Biochemist: The target is methionine aminopeptidase from an unclassified Candidatus Omnitrophota.

Target sequence: MISLKSKREIQLMRQAADVLKLVFQEVHKHIRPGIATDELDQFAEKVIRDAGAEPAFKGYRGFPKTACISVNEEVVHGIPGNRILKEGDIISFDIGARVQGYYADAARTWPVGTVTKDEMLLIKTAKDALDAGLAAYKPGCRIGDLAEAIQKLIESRGFQVVREYVGHGIGRAIHEDPQVPNYGKAGQGARIQPGMVLAIEPMVTQGNCAVEILQDGWTVVTKDRKPASHYEDDIAFSEEGFVILTRDEPDVSV

Starting minibinder sequence: MLTKSEKEKANSAMKEFHKLKFANEDITEKEIIAVMKKHGMNDEEFEKILPMVFFHLFFEGDR

This is the structural model for those sequences.
Amino acid sequence: MISLKSKREIQLMRQAADVLKLVFQEVHKHIRPGIATDELDQFAEKVIRDAGAEPAFKGYRGFPKTACISVNEEVVHGIPGNRILKEGDIISFDIGARVQGYYADAARTWPVGTVTKDEMLLIKTAKDALDAGLAAYKPGCRIGDLAEAIQKLIESRGFQVVREYVGHGIGRAIHEDPQVPNYGKAGQGARIQPGMVLAIEPMVTQGNCAVEILQDGWTVVTKDRKPASHYEDDIAFSEEGFVILTRDEPDVSV
Amino acid sequence: MLTKSEKEKANSAMKEFHKLKFANEDITEKEIIAVMKKHGMNDEEFEKILPMVFFHLFFEGDR
Repeated sequence: MISLKSKREIQLMRQAADVLKLVFQEVHKHIRPGIATDELDQFAEKVIRDAGAEPAFKGYRGFPKTACISVNEEVVHGIPGNRILKEGDIISFDIGARVQGYYADAARTWPVGTVTKDEMLLIKTAKDALDAGLAAYKPGCRIGDLAEAIQKLIESRGFQVVREYVGHGIGRAIHEDPQVPNYGKAGQGARIQPGMVLAIEPMVTQGNCAVEILQDGWTVVTKDRKPASHYEDDIAFSEEGFVILTRDEPDVSV
Repeated sequence: MLTKSEKEKANSAMKEFHKLKFANEDITEKEIIAVMKKHGMNDEEFEKILPMVFFHLFFEGDR
């Protein structure tokens, strides 16, 4: 059953999303060679709690930390810890918050210092793919219309799409129907309706898209150990188009 | 921490789960349990791995 949110519910989700914007601002300031991923996690948790919100991931199915921090070949679900960031690393930072019973969920990928041009393109491609998906949106379209556009953008740049992990509905639960794949065929999937809020989250690999879970039971890595990037926003759809709730850029009404 | 054997069983089961979710939108907890046991998990391994499987299937972009 797909939940449709009222304008009031979307405003509450915007409050949760605004907390994540503050998290990204604070965390990004501290990304440099020499910092431990656990330090970034602690900064994120402090921002969330100081804003009167709750960390969404901590304790979820036993996940032990506030953020998922995934470095280089780690695609998603990396556990903040003693790992020290190095010059040339690619870091994906994924965070969720709950405000007054409503969730937001977002992720960004950043370079640590200087990366190659191809690695910078990999980083940009996750965001550009999300934007290509949104550019395919038209009233009455289906999730497959966005998913196909996402996939085509990624593959046009010589990268591949992670298949095993997908976007989702979000609201009073962090994961709701429907699933939002980053691959697919136009005209397939659930119809996008006013009041839907979707977490759209491309996961892009420089090499082969095959993945595996590490011995920690959480961290997902590329099998070929080539780097990946991840970008996620919560999108609220309405009769007027859509709004990107979690993006630091000004709202775009269509 | 998973042993090497547990990691291999978890990843083997997850491949089947992704195929099942690709074919269907919903997978039940009973189906998850059946697949995990099919892939050779004893009761102790099952209890250890099950929360991580649920995490991977239902957390952020999980299917």

Structural biologist: Every structure and outcome we discuss is a prediction, and none rests on a binding measurement.

Biochemist: What does F58G do to the binder?

Structural biologist: Predicted binding is much stronger, and this mutant becomes the parent. In a binder loop, Phe58 makes a backbone hydrogen bond to target Tyr60, whereas Gly58 only grazes Tyr60 and His175. Binder Phe59 leaves target Phe57 and Tyr60 and gains a backbone hydrogen bond to Arg61, while binder His56 switches its hydrogen bond from target Tyr165 to His77. Glycine's flexibility may let the loop settle more favorably.

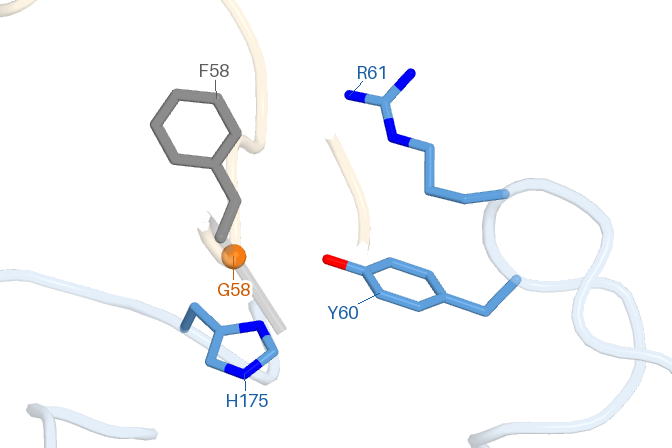
F58G near target Tyr60, Arg61 and His175, with the old side chain gray, the new residue orange and the target's residues blue. The close-ups each come from a single predicted structure, whose polar contacts are dashed; only those that persist from model to model count as bonds in the text.

Biochemist: What about A10L, in the first helix?

Structural biologist: It is predicted to stabilize the complex, so it is carried forward. Ala10 has no lasting contact, but leucine reaches target Ile213 and Gly217, probably burying nonpolar surface that a methyl group cannot cover. Elsewhere, binder His56 regains its hydrogen bond to target Tyr165 and loses its packing against His77, and binder Arg63 forms a salt bridge with target Asp177.

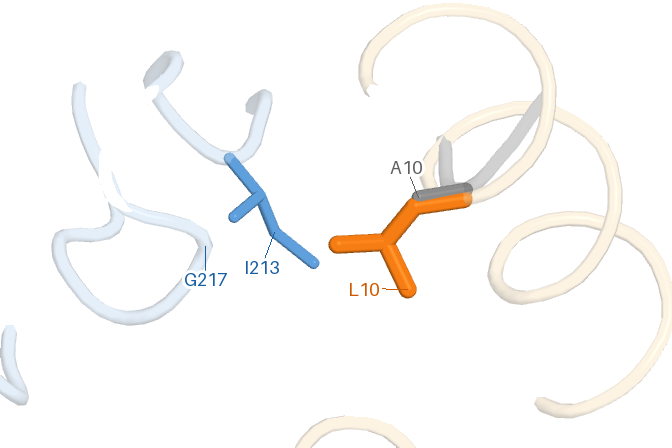
A10L beside target Ile213 and Gly217.

Biochemist: How does E25Y fare?

Structural biologist: The edit is predicted to be neutral, and the parent stays. Glu25, in a binder loop, lies against target Gln179, while tyrosine merely brushes Asp177. That packing against Gln179 seems to contribute little.

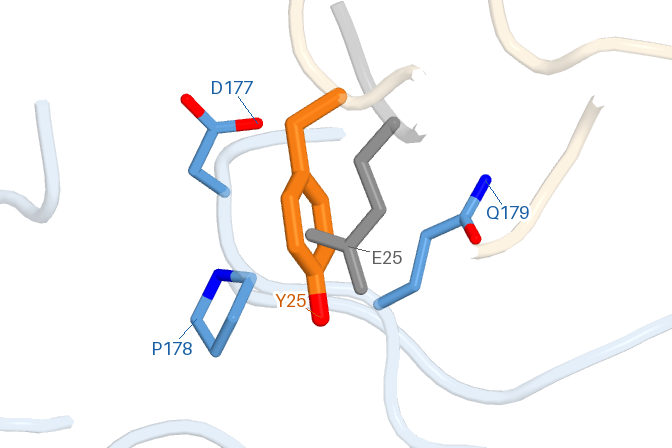
E25Y with target Asp177, Pro178 and Gln179.

Biochemist: And M1H together with L10R?

Structural biologist: Predicted binding is far weaker, so neither is kept. Binder Met1 rests against target Gln215 and Asp216, but histidine hardly reaches Gln215. Arg10 still touches target Ile213 and hydrogen-bonds to the backbone there and at Leu214, yet gives up Gly217. Binder Leu2 and Lys7 also lose packing along this stretch, although binder Glu60 gains hydrogen bonds to target His175. The stretch may prefer nonpolar partners, but I cannot assign the loss to either edit alone.

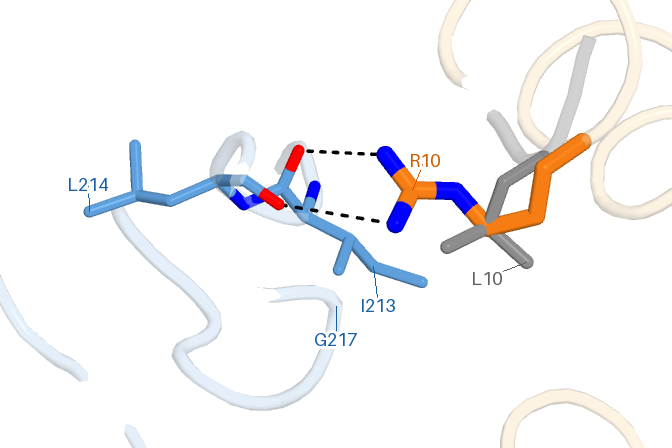
L10R with target Ile213, Leu214 and Gly217.

Biochemist: What happens with F17L and F59W?

Structural biologist: The pair is predicted to be beneficial, and both edits join the parent. Position 17, in the first helix, has no persistent target contact with either side chain. In the loop, Trp59 keeps the backbone hydrogen bond that Phe59 makes to target Arg61. Binder Phe22 newly meets target Pro181, but the contacts do not clearly explain the gain or show which edit provides it.

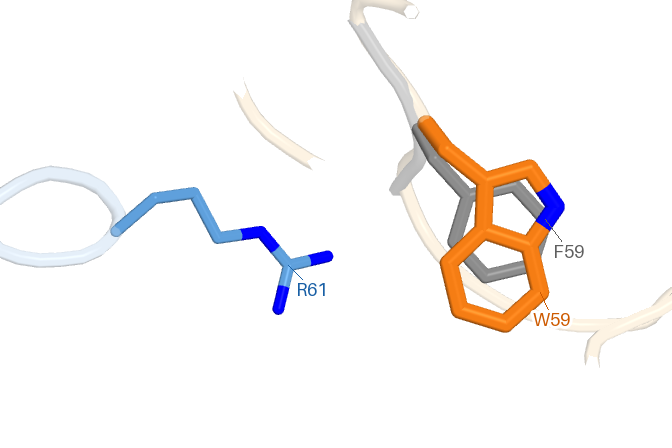
F59W next to target Arg61.

Biochemist: What is the effect of K21Q?

Structural biologist: Predicted binding is essentially unchanged, so Lys21 remains. This first-helix position hydrogen-bonds to target Gln179 through its own backbone, which glutamine can do just as lysine does.

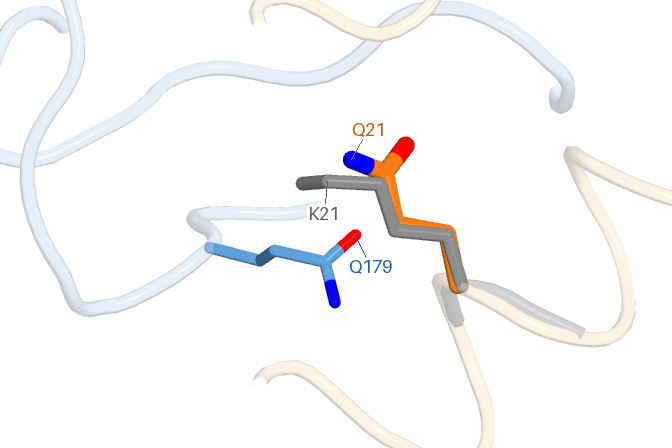
K21Q beside target Gln179.

Biochemist: How about H56Y with E60D?

Structural biologist: Together they are predicted to destabilize the complex greatly, and both are dropped. His56, in the binder's third helix, nestles among target Tyr165, Ile213 and Trp218, hydrogen-bonding to Tyr165 and the Gly217 backbone. Tyrosine loses the bond to Tyr165, though it adds contact with target His77 and a bond to the Trp218 backbone.

In the binder loop, Glu60 hydrogen-bonds to target Tyr60 and His175, while the shorter aspartate only skims Arg61, His175 and Glu176. Binder Leu10 also loses target Gly217. Crowding at 56 or lost reach at 60 could each contribute.

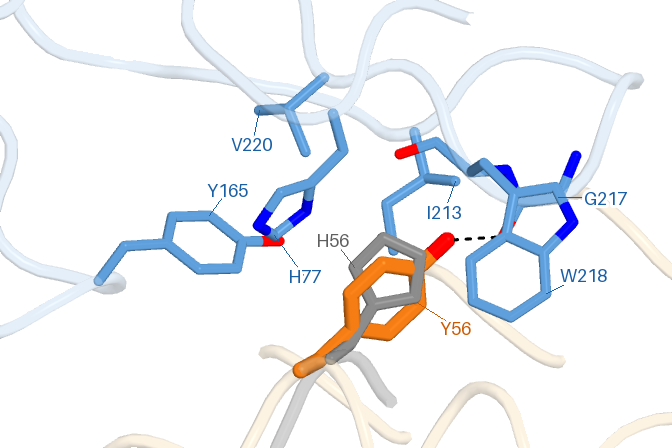
H56Y among target His77, Tyr165, Ile213, Gly217, Trp218 and Val220.

Biochemist: And H56V on its own?

Structural biologist: That is predicted to be deleterious, so the parent keeps His56. Valine still touches target Tyr165 and Ile213, but loses Trp218 and the hydrogen bonds to Tyr165 and Gly217. This suggests that the site rewards histidine's combination of a flat ring and polar nitrogens.

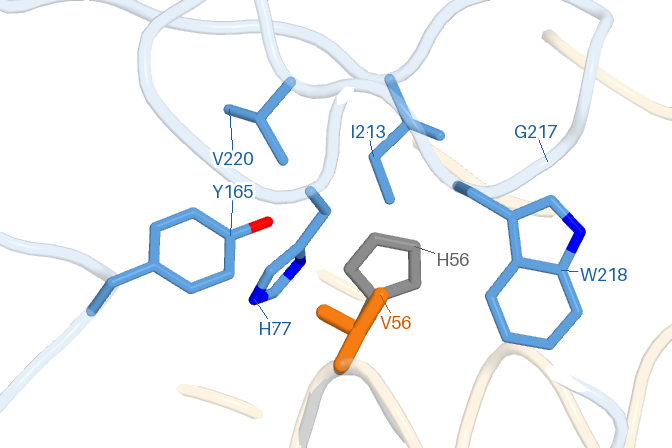
H56V with target His77, Tyr165, Ile213, Gly217, Trp218 and Val220.

Biochemist: What do L2N and H56W do together?

Structural biologist: Predicted binding is much weaker, and the parent stands. Near the binder's N-terminus, Leu2 normally lies against target Gln215 and Gly217, with backbone hydrogen bonds to Gln215. The mutant cannot be placed reliably on the target, so I have no new contacts to compare. Tryptophan may be too bulky for the His56 site, or asparagine too polar to replace Leu2, but both are guesses.

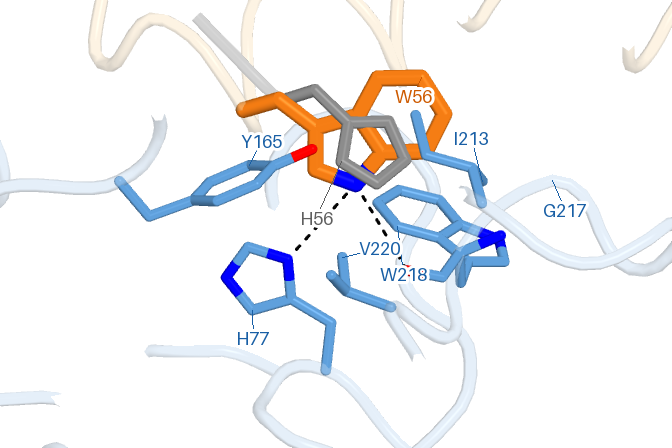
H56W shown with target His77, Tyr165, Ile213, Gly217, Trp218 and Val220.

Biochemist: What about M52G, in the third helix?

Structural biologist: It is predicted to be neutral and is not adopted. Met52 leans on target Gly217 and Trp218, which glycine scarcely reaches. Among other shifts, binder Leu10 loses target Gly217, binder His56 trades its hydrogen bond to target Tyr165 for one to His77, and binder Phe22 exchanges contact with target Tyr183 for a backbone hydrogen bond to Gln179. Either these changes balance, or the methionine adds little.

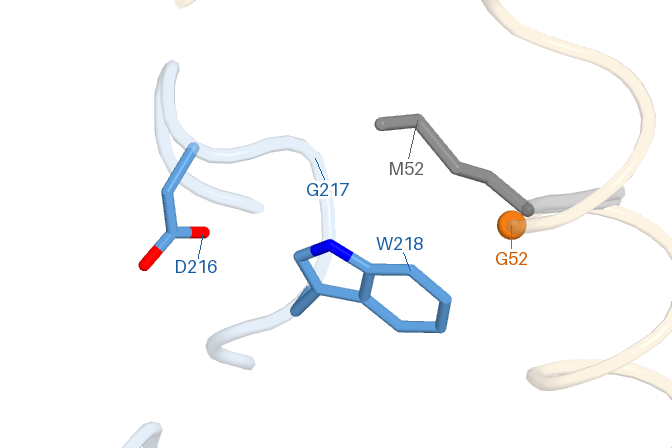
M52G near target Asp216, Gly217 and Trp218.

Biochemist: And M52K at the same position?

Structural biologist: The predicted stability of the complex is about the same, so Met52 stays. Lysine preserves the contacts with target Gly217 and Trp218, plausibly through the hydrocarbon part of its side chain. Given that glycine also serves, the position appears undemanding.

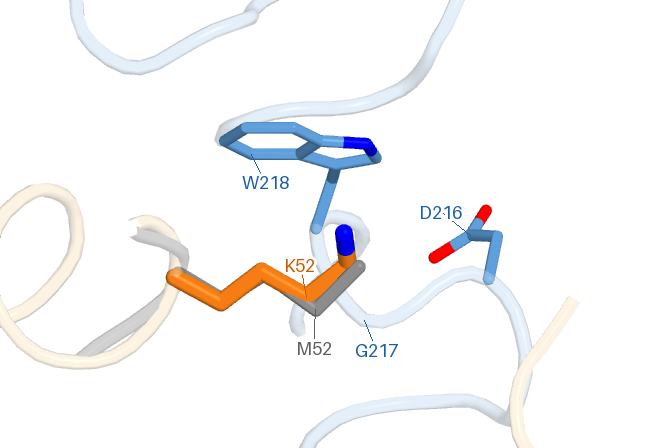
M52K near target Asp216, Gly217 and Trp218.

Biochemist: How does F22L compare with the parent?

Structural biologist: Predicted binding is comparable, and the edit is left out. On the first helix, Phe22 sits against target Pro181 and Tyr183, whereas leucine meets Val166. One nonpolar contact may replace another, or neither may matter much.

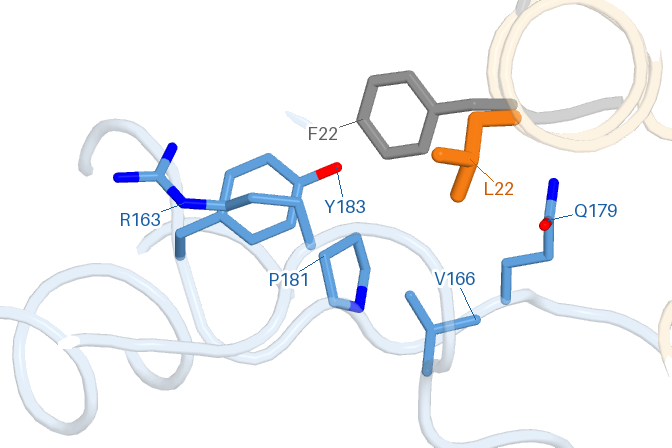
F22L with target Arg163, Val166, Gln179, Pro181 and Tyr183.

Biochemist: What does N11Y do?

Structural biologist: It is predicted to destabilize the complex, so Asn11 is retained. From the first helix, asparagine touches target Glu212 and Ile213 and hydrogen-bonds to the Ile213 backbone. Tyrosine keeps Glu212 and bonds to target Lys223, but lets go of Ile213. A compact amide probably suits this strand's backbone better than a long aromatic side chain.

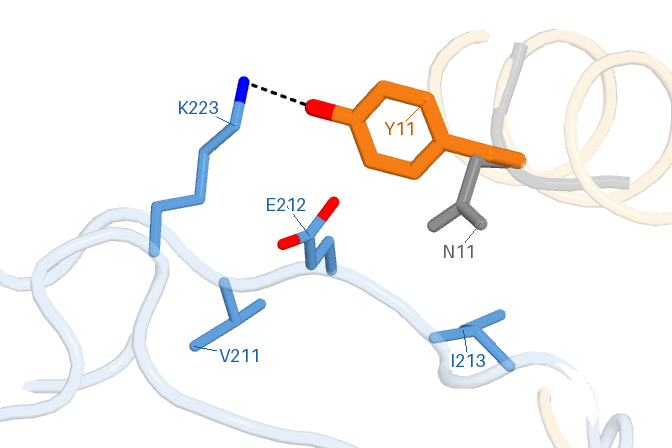
N11Y with target Val211, Glu212, Ile213 and Lys223.

Biochemist: What about F22D?

Structural biologist: The prediction is neutral, leaving the parent unchanged. Aspartate replaces the ring's packing against target Pro181 and Tyr183 with a hydrogen bond to Tyr183, and binder Lys21 settles against target Gln179. Position 22 apparently need not be aromatic, or even nonpolar.

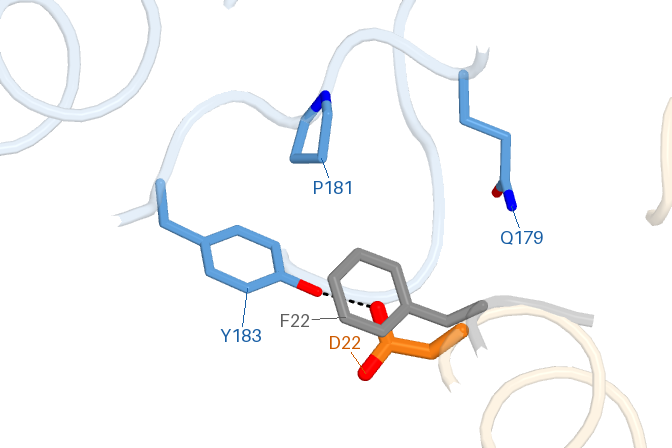
F22D beside target Gln179, Pro181 and Tyr183.

Biochemist: And F54V combined with E60I?

Structural biologist: Predicted binding is much the same, and neither edit is taken up. In the third helix, Val54 touches target Arg61 as Phe54 does. Ile60 gives up glutamate's hydrogen bonds to target Tyr60 and His175 and instead rests against His175 and Glu176. Those bonds seem replaceable, at least in this pairing.

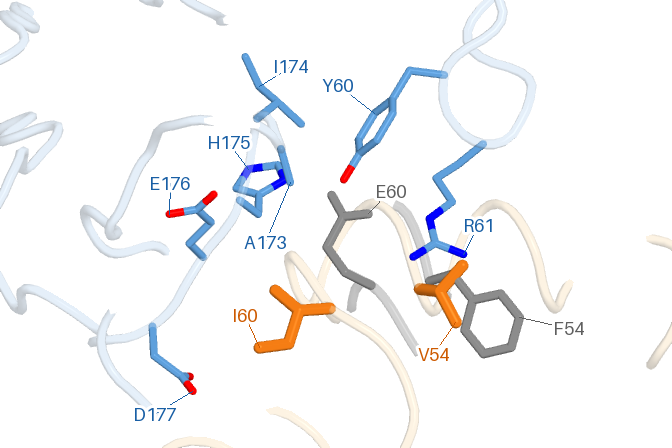
E60I and F54V with target Tyr60, Arg61 and the stretch from Ala173 to Asp177.

Biochemist: Which design ranks best overall?

Structural biologist: The one carrying A10L, F17L, F58G and F59W. Its predicted binding is far stronger than the starting design's, and its interface is modelled with confidence.

Its sequence is: MLTKSEKEKLNSAMKELHKLKFANEDITEKEIIAVMKKHGMNDEEFEKILPMVFFHLGWEGDR

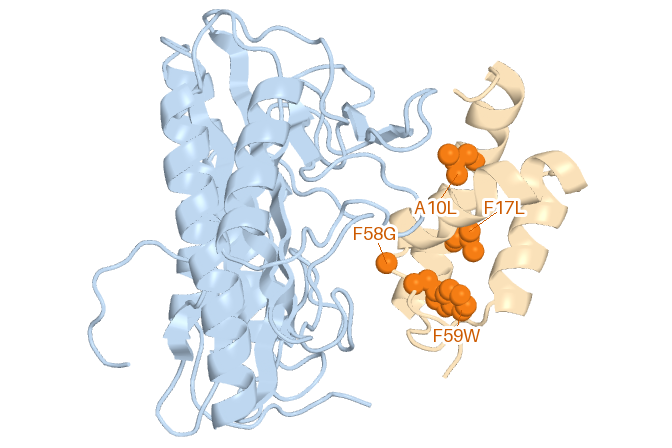
The whole final complex, with the target pale blue, the binder pale orange and the side chains that differ from the start as orange spheres.

Biochemist: So what does this target want from a binder?

Structural biologist: The predictions favor a close fit along target Glu212 to Trp218. On the binder, that means a nonpolar leucine at 10, a small amide at 11 that bonds to the target backbone, and a histidine at 56 that both packs and hydrogen-bonds. They also favor glycine over phenylalanine at 58, and Leu17 with Trp59 as a pair. Binder Met14, His18 and Phe55 line the interface too, though no edit tests them.

Binder positions 21, 22, 25 and 52 tolerate the replacements tried, as do 54 and 60 with valine and isoleucine together. The predictions argue against tyrosine at 11 and valine at 56, and strongly against M1H with L10R, H56Y with E60D, and L2N with H56W.